Nanobody substitutions against an Actinomycetes polyketide cyclase / dehydrase and lipid transport protein

Target sequence, possibly one domain of the protein: MKKKLITEVSGVITAPVEQVWEALRKELPTWEPGDHVLAYQGGWWYRGEWSVLPDPDGTRVVHRVYNVAEWLRWMVPLANRFFIGFAAQTRTGFADGLARVAGHLGSSSRLT

Starting nanobody (VHH): QVQLVESGGGLVQPGGSLRLSCAASGFTFSDYFMTWVRQAPGKGPEWIATIGVGGVADYADSTKGRFTISRDNAKNTLYLQMTSLKPEDTALYYCARFNPWSPNLDNSKYRGPGTQVTVSS

Predicted structure:
Amino acid sequence: MKKKLITEVSGVITAPVEQVWEALRKELPTWEPGDHVLAYQGGWWYRGEWSVLPDPDGTRVVHRVYNVAEWLRWMVPLANRFFIGFAAQTRTGFADGLARVAGHLGSSSRLT
Amino acid sequence: QVQLVESGGGLVQPGGSLRLSCAASGFTFSDYFMTWVRQAPGKGPEWIATIGVGGVADYADSTKGRFTISRDNAKNTLYLQMTSLKPEDTALYYCARFNPWSPNLDNSKYRGPGTQVTVSS
Repeated sequence: MKKKLITEVSGVITAPVEQVWEALRKELPTWEPGDHVLAYQGGWWYRGEWSVLPDPDGTRVVHRVYNVAEWLRWMVPLANRFFIGFAAQTRTGFADGLARVAGHLGSSSRLT
Repeated sequence: QVQLVESGGGLVQPGGSLRLSCAASGFTFSDYFMTWVRQAPGKGPEWIATIGVGGVADYADSTKGRFTISRDNAKNTLYLQMTSLKPEDTALYYCARFNPWSPNLDNSKYRGPGTQVTVSS
């Protein structure tokens, strides 16, 4: 299945990688876990991936959203209209979620 | 404070129609993707449709051609027009601000309490 990256956002939580990973899994219990990657694809246009990696200040969290719908890839002008504002909304939602995870860990977060 | 309140559910016979409404407040409604999700007893949440800020929509295969999502930004209201209803459409229907963090509502902070749709003879 071909996928097109729509947006990517990242940030850092000031906590160890394994703590952040476990907290993220608890936030997203229905997502499919891999090697420090959570993925969701529900049979529609959306595929999401969450990754955690080491960072000098703690843990880097990356969220990527892909379009997997063929009709949205074939109809570029329509797809562009559909995704107007999506990147901004994704960044806002990511900031909220990152802050929530950091709060559960007694830590802080920042966007990068 | 974000609030979303669904209405318009009820009991309907197979083949019938319903129009769900979702009244939104506490945020700039016109800036956000909006979505309908449903959850049948004993099942996980199922995405139904999403409408972007520009009014272009996408639908789940299970409801495409039967359901129409729309929005009225002047009234801060989201709609779901449902037709040709089937018993398998029986579920609690939720309106939500589309959440790129978790679109299947795993940790939805920005959704309503839902409105029950029951399709039965």

The site was rich in aromatic residues, including target Tyr40, Trp44, Trp45, Tyr46, Phe82 and Phe86, with polar groups at Glu27, His63 and Gln89. The binder's CDR1 and CDR2 lay around target Phe82 and Gln89, while CDR3 reached toward Tyr40, Trp50 and Phe94.

Numbering ran sequentially along each chain, without an antibody scheme. Each trial altered the parent, the best binder at that point. All structures and outcomes were computed, and none was measured.

In trial 1, predicted binding by the p.Asn104Leu variant far surpassed that of the parent. In CDR3, asparagine had hydrogen-bonded to target Thr30 and rested against Tyr40. Leucine gave up the bond but touched both Tyr40 and Trp44, suggesting that this aromatic patch preferred a nonpolar partner. Other contacts shifted too, with binder Thr50 meeting target Phe82. The variant became the parent.

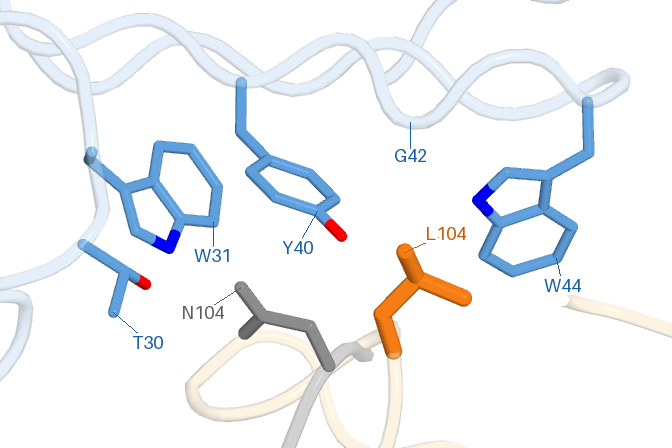
Binder p.Asn104Leu near target Thr30, Tyr40 and Trp44, with the old side chain gray, the new one orange and target residues blue. These views use one predicted model apiece and draw its polar contacts as dashes; a bond that most other predictions lack is treated as absent in the text.

In trial 2, p.Gly54Ala/p.Pro100Arg made predicted binding much weaker. The backbone of CDR2 Gly54 had bonded to target Arg81, and CDR3 Pro100 had lain against target Thr90, Gly93 and Phe94. The variant could not be placed reliably. Burying a long, charged arginine may have been costly, but neither substitution was tested alone. Both were discarded.

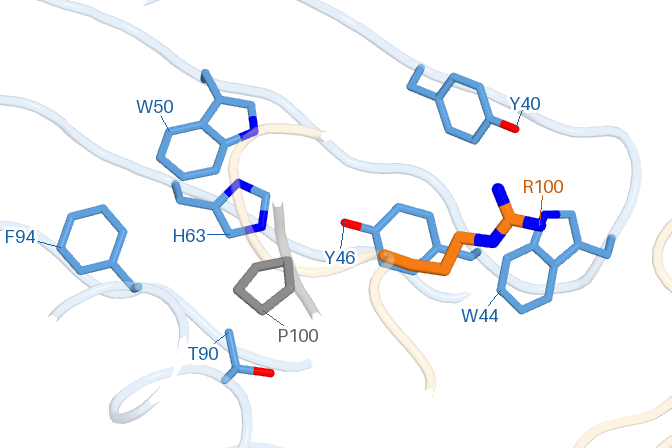
Binder p.Pro100Arg, overlaid on the parent's pose, near target Tyr46, His63, Thr90 and Phe94.

For modelled binding in trial 3, p.Phe33Met was harmful. In CDR1, methionine preserved contact with target Phe82 and Phe86 and the backbone bond to Gln89, but lost Phe83. A flat ring probably fitted this aromatic cluster better than a flexible chain. Phenylalanine stayed.

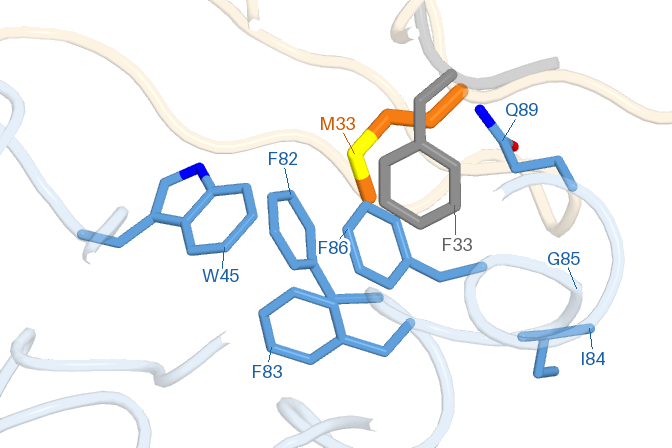
Binder p.Phe33Met near target Phe82, Phe83, Phe86 and Gln89.

My read on trial 4, p.Pro100Ser/p.Asp106Gly, was a probable gain in predicted affinity. Binder Ser100 exchanged proline's contacts for a hydrogen bond to target His63, plus packing and a backbone bond with Tyr46. Farther along CDR3, Gly106 lost aspartate's bond to target Thr30 and found no lasting partner. Serine's polar contacts plausibly helped, although the credit could not be divided. Both substitutions were carried forward.

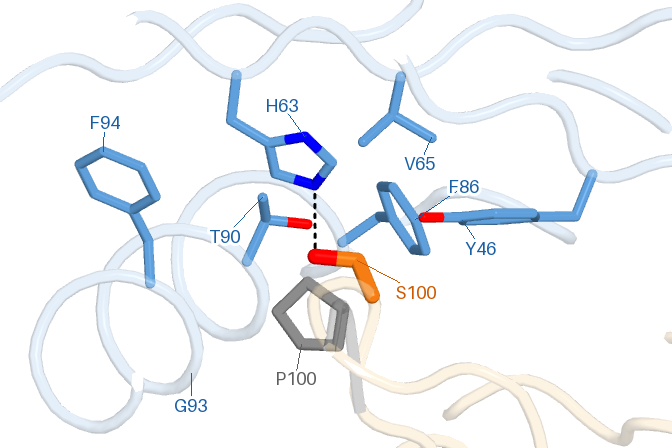
Binder p.Pro100Ser near target Tyr46, His63 and Thr90.

The change in trial 5 was p.Val56Ile/p.Pro103Ile, and the computed hold on the target was much looser. CDR2 residue 56 kept target Leu78 and Phe82 but traded Arg81 for Trp44. CDR3 residue 103 left target Tyr40, Trp44 and Tyr46 for Trp31. The paired changes appeared to unsettle the fit on the aromatic surface, and the parent was retained.

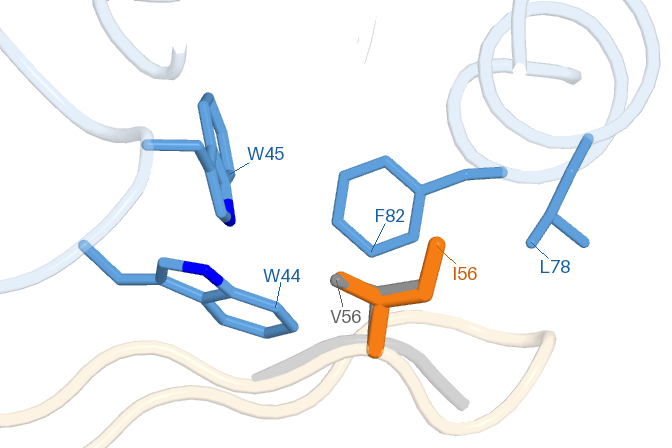
Binder p.Val56Ile, with the parent overlaid on the new pose, near target Trp44, Leu78 and Phe82.

In trial 6, predicted binding by the p.Ser102Tyr variant surpassed the parent's. This CDR3 serine had only grazed target Arg100, whereas tyrosine hydrogen-bonded to both Glu27 and Arg100. The longer side chain evidently carried its hydroxyl within reach of those charged groups. This variant became the parent.

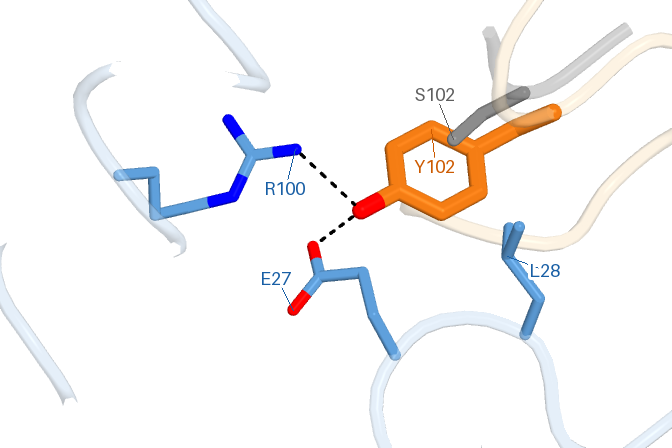
Binder p.Ser102Tyr near target Glu27, Leu28 and Arg100.

In trial 7, p.Val53Leu/p.Phe98Ile made modelled binding far weaker. CDR2 Leu53 kept target Ile84 and added Gly85. CDR3 Ile98 held the backbone bond to target Gln89 but lost the ring's packing against Trp44, Trp45, Tyr46 and Phe86. That loss seemed the likelier cause, though it was not isolated. Neither substitution was kept.

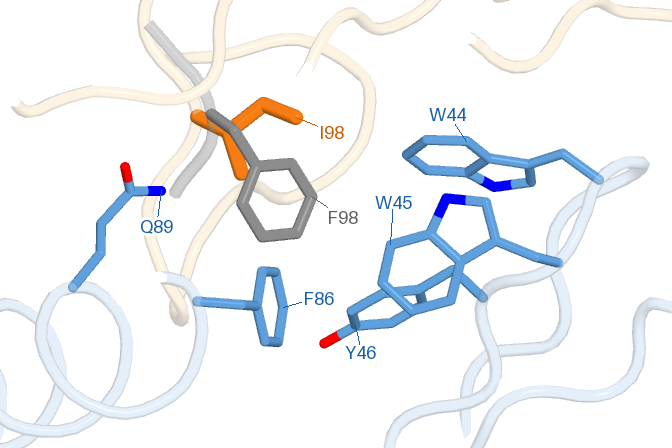
Binder p.Phe98Ile near target Trp44, Trp45, Tyr46 and Phe86.

For predicted binding in trial 8, p.Trp101Pro was very harmful. The CDR3 tryptophan had filled a largely hydrophobic pocket including target Leu24, Leu28, Trp50, Phe94, Leu98 and Val101, and had bonded to the Gly93 backbone. No trustworthy complex emerged with proline, which presumably left the pocket empty and may have bent the loop. Tryptophan stayed.

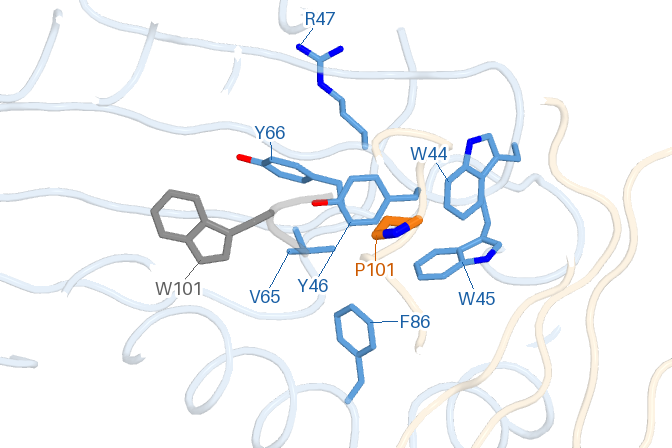
Binder p.Trp101Pro, overlaid on the parent's pose, with target Trp44, Trp45, Tyr46 and Phe86.

I read trial 9, p.Leu104Trp, as probably a large loss in computed affinity. Tryptophan touched target Tyr40 but missed Trp44, and binder framework residue Trp47 lost target Trp45. The broad ring was perhaps too bulky to sit where leucine had, so hydrophobicity alone seemed insufficient. Leucine was retained.

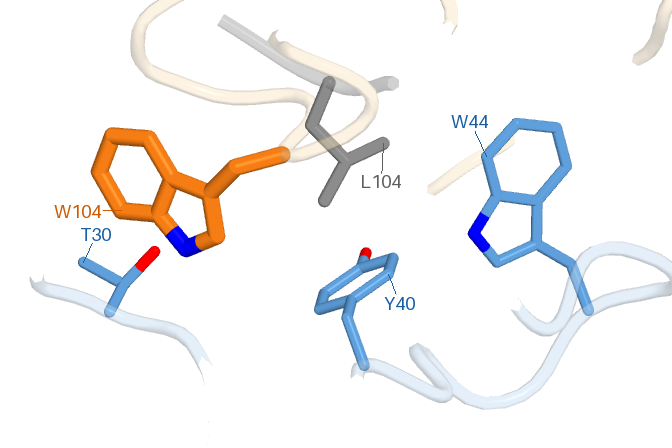
Binder p.Leu104Trp near target Thr30, Tyr40 and Trp44.

Trial 10 introduced p.Asp58Ile, and the predicted hold was neither appreciably tighter nor looser. In CDR2, isoleucine kept contact with target Trp45, Trp71 and Phe82, lost aspartate's hydrogen bond to Trp71 and added Leu72. Extra nonpolar packing may have offset the missing bond. The parent remained unchanged.

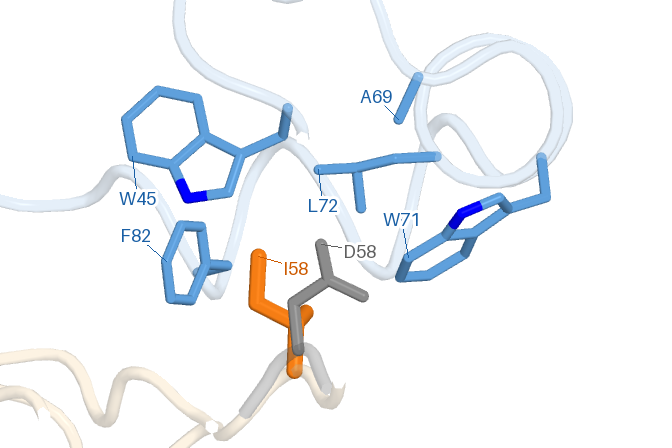
Binder p.Asp58Ile near target Trp45, Trp71, Leu72 and Phe82.

In trial 11, modelled binding by the p.Phe33Tyr/p.Gly52Ala variant trailed far behind the parent's. Binder Tyr33 bonded to the backbone of target Phe82 and Ile84 but lost Phe83. CDR2 Ala52 pressed on target Phe82, which glycine had only brushed, while binder Val53 lost target Ile84. Crowding from either substitution could have outweighed the new bonds. Both were dropped.

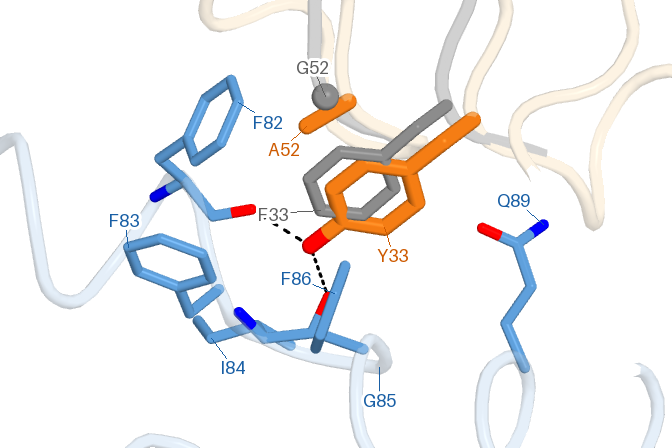
Binder p.Phe33Tyr/p.Gly52Ala near target Phe82, Phe83 and Ile84.

In trial 12, p.Pro103Tyr made predicted binding much weaker. Proline had nestled among target Trp31, Tyr40, Trp44 and Tyr46. The variant's placement was too uncertain to assign contacts, but a large ring plausibly did not fit a space suited to compact proline. The parent stood.

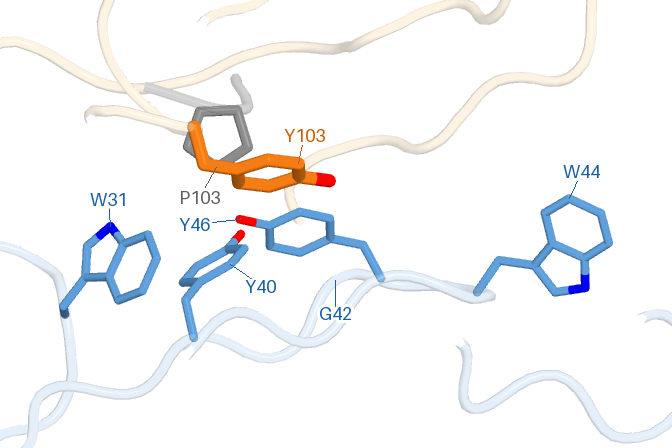
Binder p.Pro103Tyr near target Trp31, Tyr40, Trp44 and Tyr46.

For computed binding in trial 13, p.Leu104Lys was strongly harmful. Lysine touched target Thr30 and Tyr40 but lost Trp44, as did the neighbouring binder Pro103. Its charge probably suited this patch poorly. Asparagine, tryptophan and lysine had all missed target Trp44 and all fared worse than leucine, which stayed.

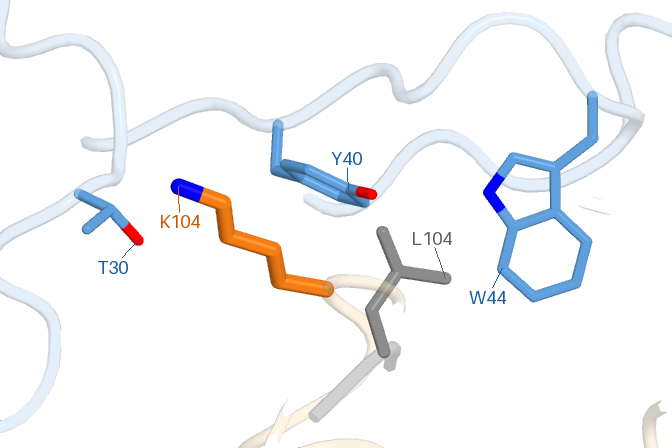
Binder p.Leu104Lys near target Thr30, Tyr40 and Trp44.

My read on trial 14, p.Ser100Met, was a probable loss in predicted affinity. Methionine replaced serine's hydrogen bonds to target Tyr46 and His63 with packing against Trp50, His63, Thr90, Gly93 and Phe94. Binder Phe98 also lost its backbone bond to target Gln89. Broader packing apparently did not repay the lost bonds, and serine was kept.

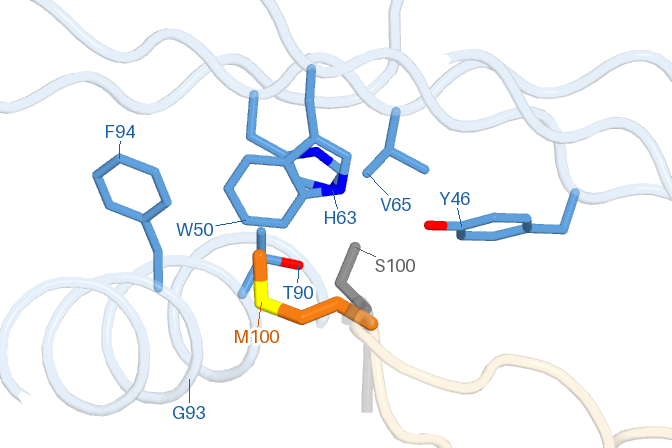
Binder p.Ser100Met near target Tyr46, Trp50, His63 and Phe94.

The change in trial 15 was p.Thr50Val, and the modelled hold was looser. Both side chains touched target Phe82 from CDR2, so the direct contact did not explain the result. Binder Trp47 and Phe98 lost target Trp45, hinting that threonine's hydroxyl helped position nearby residues. Threonine stayed.

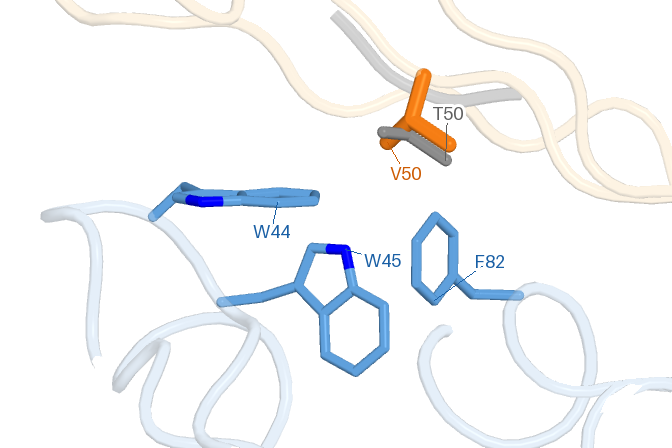
Binder p.Thr50Val near target Trp44, Trp45 and Phe82.

In trial 16, predicted binding by the p.Pro103Ile variant fell far short of the parent's. Now tested alone, isoleucine kept target Tyr40, Trp44 and Tyr46 and lost only Trp31. So large a penalty for a modest contact change suggested that proline also shaped the CDR3 backbone. Proline was retained.

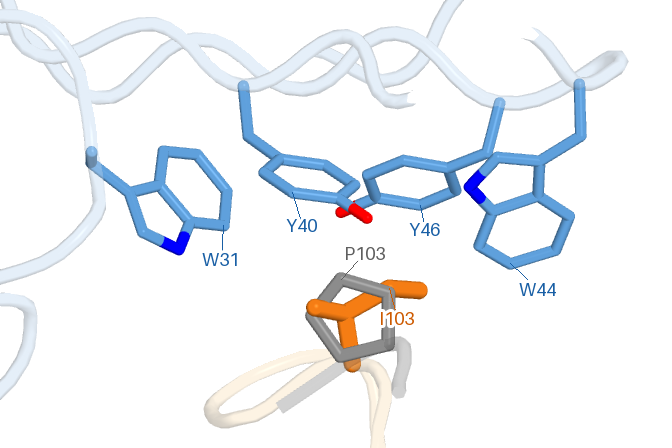
Binder p.Pro103Ile near target Trp31, Tyr40, Trp44 and Tyr46.

In trial 17, p.Ser100Phe made computed binding far weaker. The ring lay against target Phe86, Gln89 and Thr90, abandoning serine's bonds to Tyr46 and His63. Binder Phe33 and Phe98 both lost their backbone bonds to target Gln89. As with methionine, bulk here seemed to disrupt neighbouring hydrogen bonds. The parent was kept.

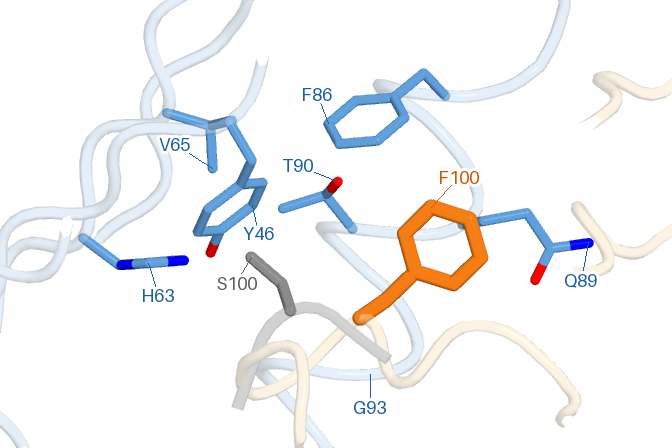
Binder p.Ser100Phe near target Tyr46, His63, Phe86 and Gln89.

The best design overall came from trial 6 and carried p.Pro100Ser/p.Ser102Tyr/p.Asn104Leu/p.Asp106Gly, all in CDR3. It was predicted to bind far better than the starting nanobody, with a confidently modelled interface.

Final sequence: QVQLVESGGGLVQPGGSLRLSCAASGFTFSDYFMTWVRQAPGKGPEWIATIGVGGVADYADSTKGRFTISRDNAKNTLYLQMTSLKPEDTALYYCARFNSWYPLLGNSKYRGPGTQVTVSS

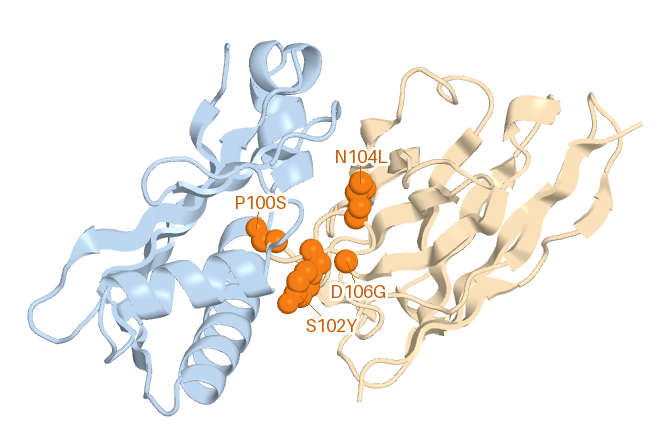
The whole final complex, with the target pale blue, the binder pale orange and side chains differing from the start as orange spheres.

The predictions favored a binder whose CDR3 closely matched the target's aromatic surface: a large Trp101 in the hydrophobic pocket, a compact Pro103 among the rings and a medium-sized, nonpolar Leu104 against target Tyr40 and Trp44. Polar contacts came from a small Ser100, bonded to target Tyr46 and His63, and a longer Tyr102, reaching target Glu27 and Arg100. Binder Phe33 and probably Phe98 were best left as phenylalanine, with their backbones bonded to target Gln89. In CDR2, threonine was preferred to valine at position 50, while position 58 accepted aspartate or isoleucine.

The predictions disfavored bulk at binder position 100, proline at 101, larger replacements for Pro103, and a charged or oversized residue at 104. Added contacts generally did not improve predicted binding when they came at the expense of the established aromatic packing or the backbone bonds to target Gln89.